# Side-chain changes in a minibinder against a RelE/ParE family toxin

The target is a bacterial RelE/ParE family toxin from a type II toxin-antitoxin system. Its site spans several strands and neighbouring loops, where hydrophobic side chains lie among arginines and lysines.

Target sequence: MFEVIYNKQAERALLKLPDNLAKRIRKKMRIIAQNPYGHHNNVTKLKDRPGYRLRVGDWRVIYKILDGQVCILVVKIAPRGSVYR

Starting design, a helical minibinder of 93 residues: QSEALERRDSADFYEGLSMAELEKGNKEEAEKALAGYLEIIEAKNAIRLVKKIGGKLDTKAVLAAMRKSAKNFKGADRKEYEDYIKIYKKKYQ

Structure prediction before any mutation:
Amino acid sequence: MFEVIYNKQAERALLKLPDNLAKRIRKKMRIIAQNPYGHHNNVTKLKDRPGYRLRVGDWRVIYKILDGQVCILVVKIAPRGSVYR
Amino acid sequence: QSEALERRDSADFYEGLSMAELEKGNKEEAEKALAGYLEIIEAKNAIRLVKKIGGKLDTKAVLAAMRKSAKNFKGADRKEYEDYIKIYKKKYQ
Repeated sequence: MFEVIYNKQAERALLKLPDNLAKRIRKKMRIIAQNPYGHHNNVTKLKDRPGYRLRVGDWRVIYKILDGQVCILVVKIAPRGSVYR
Repeated sequence: QSEALERRDSADFYEGLSMAELEKGNKEEAEKALAGYLEIIEAKNAIRLVKKIGGKLDTKAVLAAMRKSAKNFKGADRKEYEDYIKIYKKKYQ
């Protein structure tokens, strides 16, 4: 079973979200971790990149599967349609 | 548009990966992710990320990535970016 690891940005983003949304993101990531390469609703592989995007409401969760470390690394949690800052 | 969203997701991926790999001490992986970011992002945002993490990475690798990506910019944006490359080089050698 893969471990889900959130980087510093992702952890800070989760702390700023309403509790129910943060719990929903964490739950969906745990389900993905049970079968990372299987089919999951609202998950898309990034084009020509070794990463994935999960959509939860108006938010995107960007992650990478690290097979050698048996973990999923969440690298970004951000609103949909946000422009670069 | 759909292409703009894909570019945004790709940039977010590279930015997040570069920082996460640096946090883990994986310097070479962080440098590769930074290079990917610099190839697809606007000059102002490129400078912002290099200011945030570039001093913690190999100076030659960061300079090479910035010089390569500079060719993607035009006009005032390119001038600003190239001026920053000089500042970065002077600060970190």

All structures and binding outcomes described here are computed predictions, not measurements. Each design is made from the working design, the best so far, and compared with it. Changes always refer to binder residues.

## 1. G16M

G16M, placed in the starting design, seems strongly unfavorable to predicted binding. Binder Gly16 in helix 1 only brushes target Asn7 and Val75, and with methionine the binder cannot be placed confidently. The helix probably lies too close to the target here to admit a long side chain. Glycine is retained.

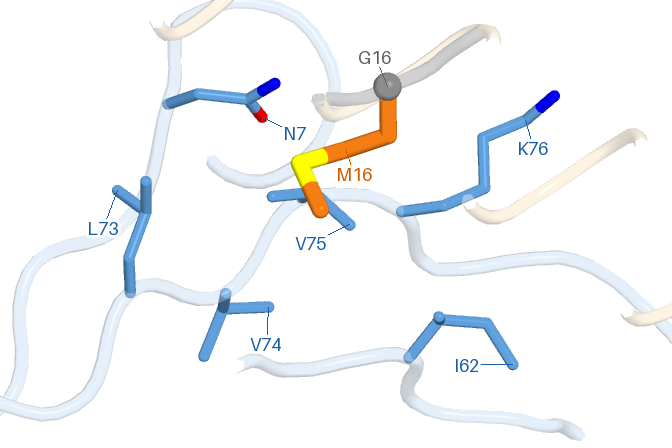
G16M overlaid on the earlier pose near target Asn7, Ile62 and Val75, with the old side chain gray, the new one orange and target residues blue. The close-ups each come from a single predicted structure, whose polar contacts are dashed; the text goes by what most predictions agree on, which may be fewer bonds.

## 2. R7L, F13H, G16F and I41F

The R7L, F13H, G16F and I41F variant shows greatly reduced predicted binding. Binder Phe13 in helix 1 normally rests in a patch including target Leu46, Pro50 and Ile62, loop residue Ile41 meets target Tyr84, and Arg7 has no persistent partner. The variant has no reliable pose and is dropped. A more polar ring at 13 or crowding at 16 could be responsible.

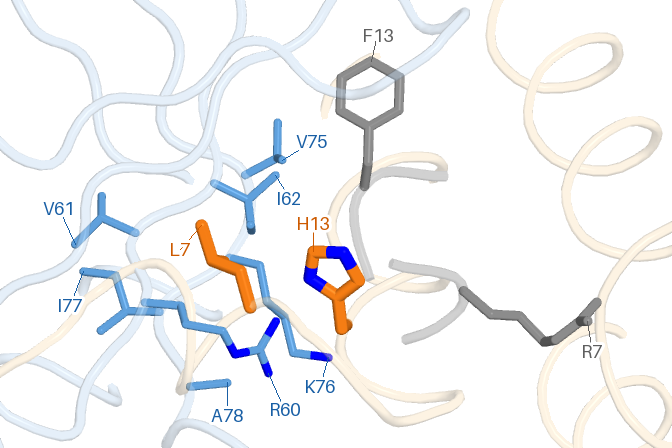
F13H and R7L overlaid on the earlier pose, with target Arg60, Ile62 and Lys76.

## 3. F13H, G16I, K24V and E42W

Once F13H, G16I, K24V and E42W are made, the modelled interaction is severely undermined. Besides altering binder positions 13 and 16 again, the set removes the Lys24 amine that hydrogen-bonds to target Gln69 and enlarges loop residue Glu42, which grazes target Tyr84. No dependable complex emerges, the individual effects cannot be separated, and nothing is kept.

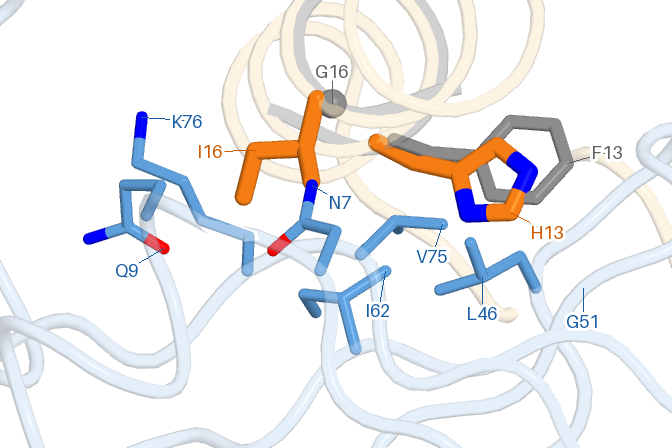
F13H and G16I overlaid on the earlier pose, with target Asn7, Leu46, Ile62 and Val75.

## 4. I40Y, E42R, N45M and R48Q

With I40Y, E42R, N45M and R48Q, the binder is predicted to be much looser than the working design. Binder Ile40 in helix 2 skims target Arg49. In helix 3, Asn45 lies against target Tyr84, while Arg48 makes no lasting contact. Added bulk at 40 or a charge reversal at 42 near a basic site may be costly, but the new pose is too uncertain to tell. The set is discarded.

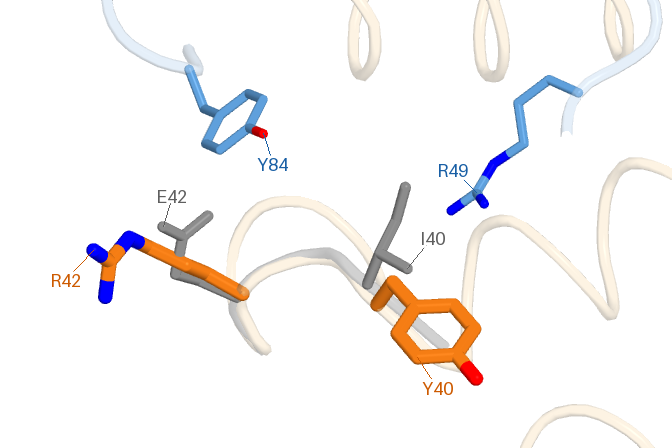
I40Y and E42R overlaid on the earlier pose, with target Arg49 and Tyr84.

## 5. Y14Q

If we introduce Y14Q, we see far looser predicted binding. Binder Tyr14 in helix 1 both lies against target Arg49 and hydrogen-bonds to it, whereas the glutamine variant finds no settled position. Since glutamine can also form hydrogen bonds, this single change suggests that the ring's flat surface or reach matters. Tyrosine stays.

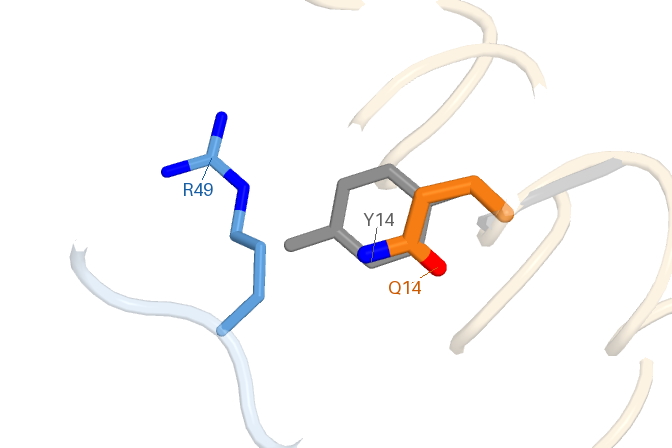
Y14Q overlaid on the earlier pose, with target Arg49.

## 6. L5S, A11E, A20G and I40T

The binder with L5S, A11E, A20G and I40T is a much weaker predicted hit than the working design. Binder Ala11 and Ala20 sit against target Tyr84 and Asn7, respectively, while Leu5 has no regular contact. Glutamate may fit poorly in alanine's space, and glycine may destabilize helix 1. No trustworthy pose is available to check either idea, and the changes are dropped.

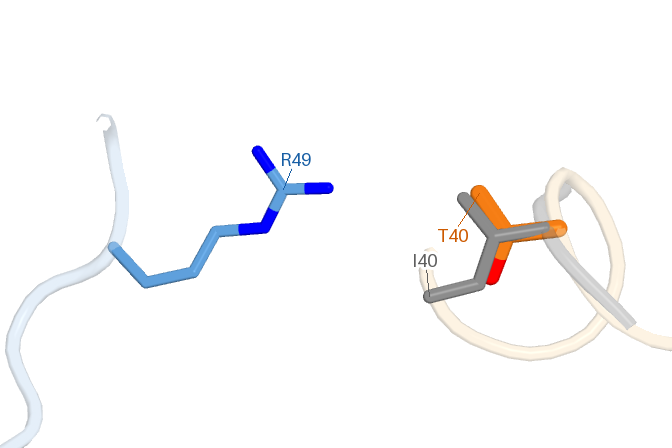
I40T overlaid on the earlier pose, with target Arg49.

## 7. R7F, R8L, Y14W and I41Q

Together, R7F, R8L, Y14W and I41Q seem highly unfavorable to computed binding. Although binder Arg8 lies near the like charge of target Arg60, it hydrogen-bonds to the backbone of target Ser82, which a leucine side chain cannot do. Tryptophan at 14 keeps an aromatic surface but lacks tyrosine's hydroxyl. Either loss may contribute to the unresolved pose, and the starting design stands.

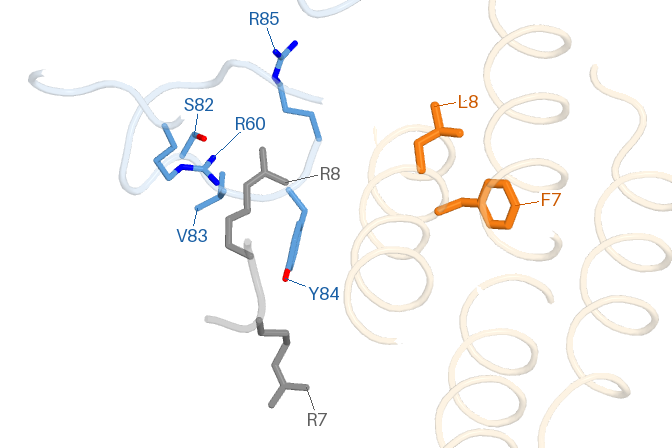
R8L and R7F overlaid on the earlier pose, with target Arg60, Ser82 and Tyr84.

## 8. R48W

The R48W variant shows improved predicted binding to the target. Neither arginine nor tryptophan at this helix 3 position touches the target consistently, so direct contacts do not explain the gain. Removing a positive charge may ease the approach to a basic surface. This variant becomes the working design.

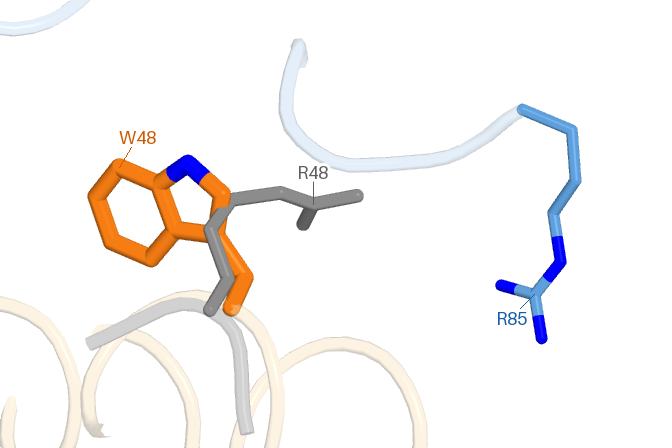
R48W with target Arg85.

## 9. E6N, S10D, E15K and M19E

Once E6N, S10D, E15K and M19E are made, the predicted interaction is greatly weakened. In the working design's helix 1, Glu6 leans on target Lys47, Ser10 hydrogen-bonds to target Arg49, and Glu15 forms a salt bridge with target Lys76. Binder Met19 has no stable partner. Lysine at 15 could turn attraction into repulsion, although it is not tested alone. The variant lacks a credible pose and is set aside.

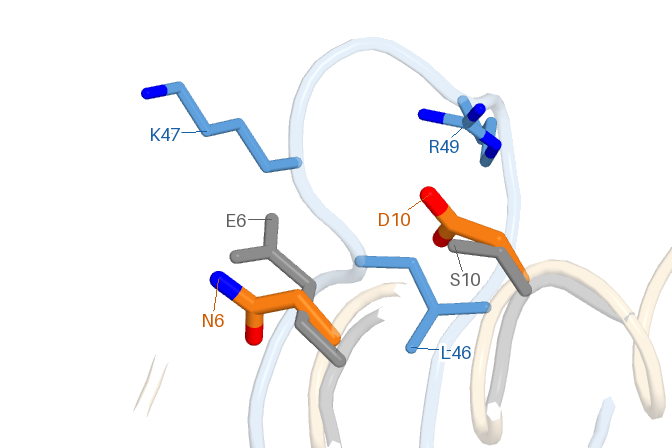
S10D and E6N overlaid on the earlier pose, with target Leu46, Lys47 and Arg49.

## 10. E6H, S10N, F13Y and K44Q

With E6H, S10N, F13Y and K44Q, binding is expected to be far looser than in the working design. Tyrosine adds a hydroxyl where binder Phe13 fits against target Leu46, Gly51 and Ile62, and burying that group may be costly. The set also removes an acid beside target Lys47, whereas binder Lys44 has no steady contact to lose. The new placement is uncertain, and nothing carries forward.

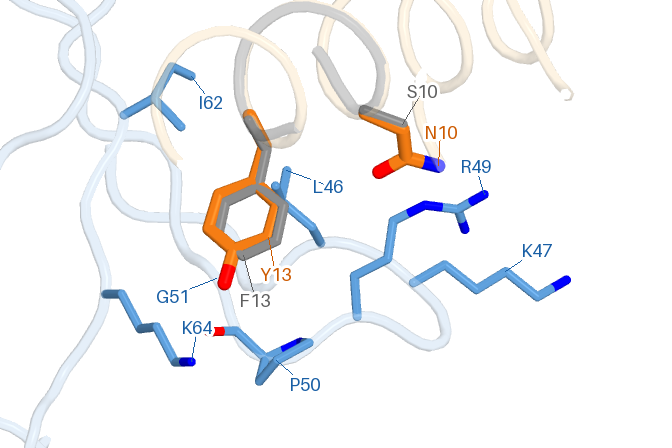
F13Y and S10N overlaid on the earlier pose, with target Leu46, Arg49, Gly51 and Ile62.

## 11. E6L, R8L, D9E and A20R

If we introduce E6L, R8L, D9E and A20R, we see much looser modelled binding. Binder Asp9 in helix 1 forms salt bridges with target Arg53 and Arg60. Glutamate keeps the charge, but its extra length may misalign these pairs, and arginine at 20 may crowd target Asn7. With no well-defined complex, the cause remains open. The working design is unchanged.

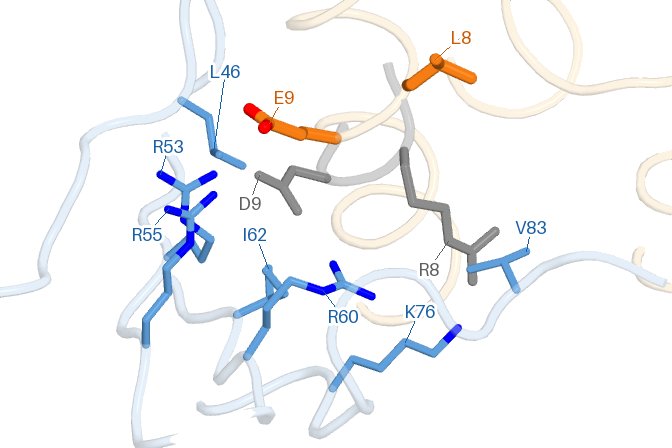
R8L and D9E overlaid on the earlier pose, with target Arg53, Arg60 and Val83.

## 12. S10N

The binder with S10N is a comparable predicted hit to the working design. Asparagine still rests against target Arg49 but loses serine's hydrogen bond to it, so that bond appears dispensable. S10N alone is therefore unlikely to explain design 10. The working design is retained.

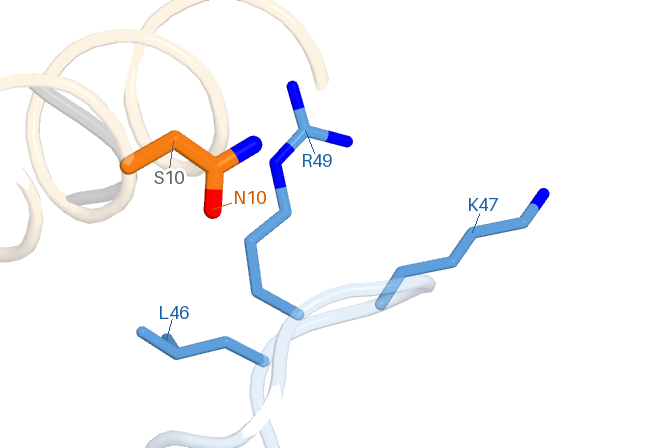
S10N with target Leu46, Lys47 and Arg49.

## 13. S10N, K24R, Y37F and N45Y

Together, S10N, K24R, Y37F and N45Y seem highly favorable to predicted binding. Where binder Lys24 only grazes the target in the working design, Arg24 hydrogen-bonds to target Gln69 and lies against Leu73. Binder Phe37 in helix 2 and Tyr45 in helix 3 replace residues without steady contacts. Both meet target Tyr84, and Tyr45 also reaches target Arg85. Binder Asn10 stays against target Arg49.

Elsewhere, binder Glu15 gains a hydrogen bond to target Tyr84, and binder Leu17 gains contact with target Lys64. Aromatic packing around the target's C-terminal loop and arginine's longer reach plausibly both help, but only S10N has been isolated, and it is neutral. All four changes enter the working design.

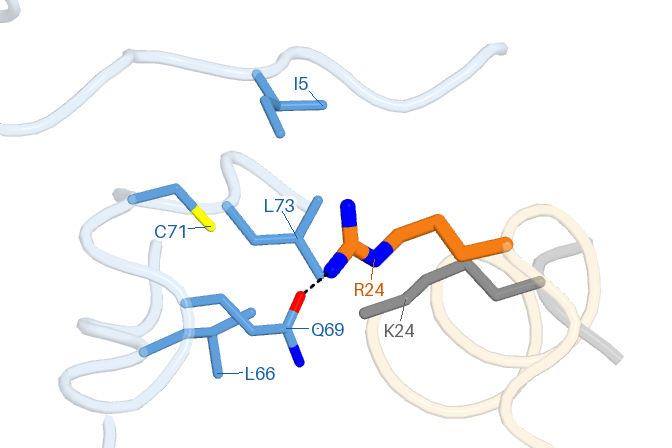
K24R with target Leu66, Gln69 and Leu73.

## 14. E6S, F13Y, E15M and E21D

The E6S, F13Y, E15M and E21D variant shows sharply reduced predicted binding. Binder Glu15 now hydrogen-bonds to target Tyr84 and pairs with Arg85, roles that methionine is ill suited to fill. Binder Glu21 only skims target Leu66 and Leu73. Tyrosine at 13 again accompanies an unreliable pose, though again among other changes. The set is not adopted.

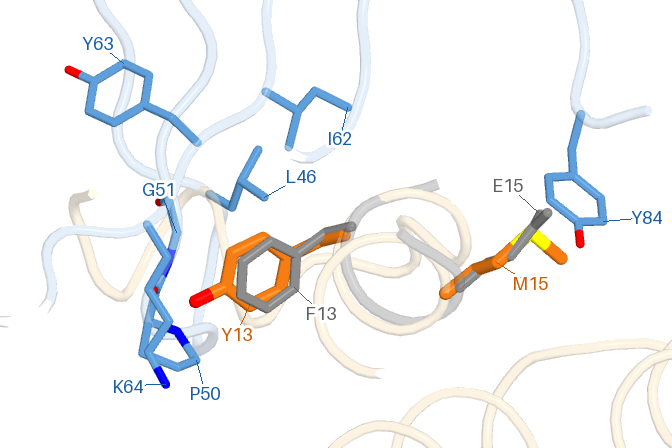
F13Y and E15M overlaid on the earlier pose, with target Leu46, Ile62 and Tyr84.

## 15. D9W, N10Q, F13N and W48D

Once D9W, N10Q, F13N and W48D are made, the computed interaction is heavily undermined. The binder gives up the acid that bridges target Arg53 and Arg60, the ring covering target Leu46 and Ile62, and Trp48, which by now rests on target Arg85. Losing charge pairing and hydrophobic packing together may explain why no convincing pose remains. None of the changes is kept.

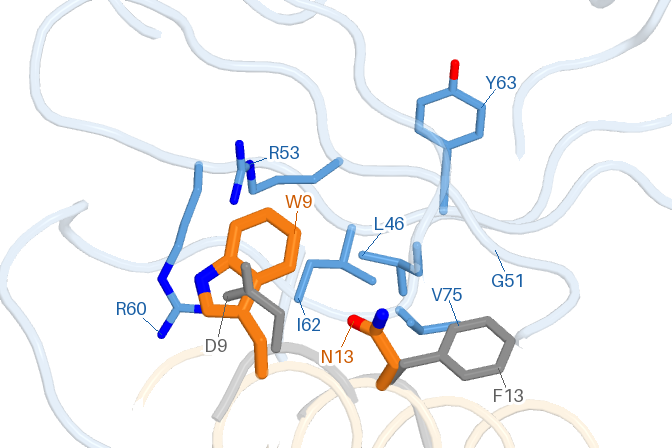
F13N and D9W overlaid on the earlier pose, with target Leu46, Arg53, Arg60 and Ile62.

## 16. E6Q, D12G, L17F and A20G

With E6Q, D12G, L17F and A20G, the binder is predicted to be much looser than the working design. Binder Asp12 forms salt bridges with target Arg60 and Lys76, which glycine cannot preserve. The added glycines may also loosen helix 1, and phenylalanine at 17 may be too bulky beside target Val75. The variant has no clear placement and is dropped.

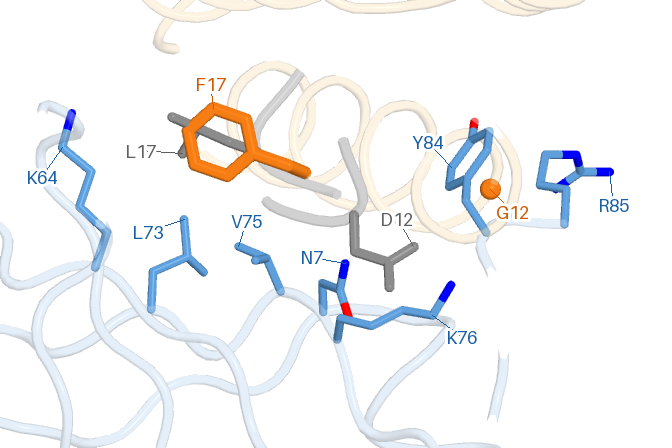
L17F and D12G overlaid on the earlier pose, with target Lys64, Val75 and Lys76.

## 17. L17K

If we introduce L17K, we see far looser predicted binding. Binder Leu17 in helix 1 nestles against target Lys64 and Val75, while the lysine variant cannot be positioned reliably. A positive charge between another lysine and a nonpolar valine is probably both repelled and poorly solvated. Leucine stays.

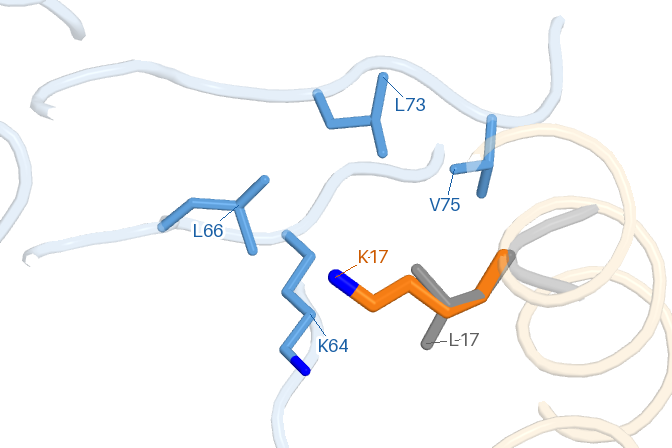
L17K overlaid on the earlier pose, with target Lys64, Leu73 and Val75.

## What the predictions favor

Design 13 is the best overall, with far better predicted binding than the start. It carries S10N, K24R, Y37F, N45Y and R48W.

Final sequence: QSEALERRDNADFYEGLSMAELERGNKEEAEKALAGFLEIIEAKYAIWLVKKIGGKLDTKAVLAAMRKSAKNFKGADRKEYEDYIKIYKKKYQ

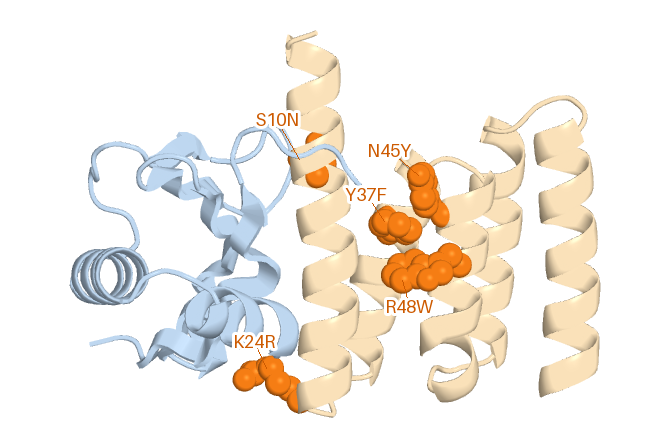
The whole final complex, with the target pale blue, the binder pale orange and side chains that differ from the start as orange spheres.

The predictions favor an interface carried by binder helix 1. At its centre, nonpolar Phe13 covers the patch around target Leu46 and Ile62, Tyr14 lies against target Arg49, and Leu17 meets target Lys64 and Val75. Small residues at binder positions 11, 16 and 20 appear to allow a close approach. Binder Asp9, Asp12 and Glu15 supply acids for target Arg53, Arg60, Lys76 and Arg85, while binder Arg8 hydrogen-bonds to the backbone of the target's C-terminal loop.

At the edges, the favored design combines aromatic residues at binder positions 37, 45 and 48, around target Tyr84 and Arg85, with an arginine at 24 that reaches target Gln69. Binder position 10 accepts serine or asparagine.

Single changes argue most directly against a long side chain at binder position 16, loss of the tyrosine ring at 14 and a positive charge at 17. Combined changes suggest, less certainly, also avoiding polar groups at 13, removal of the salt-bridging acids and additional glycines in helix 1.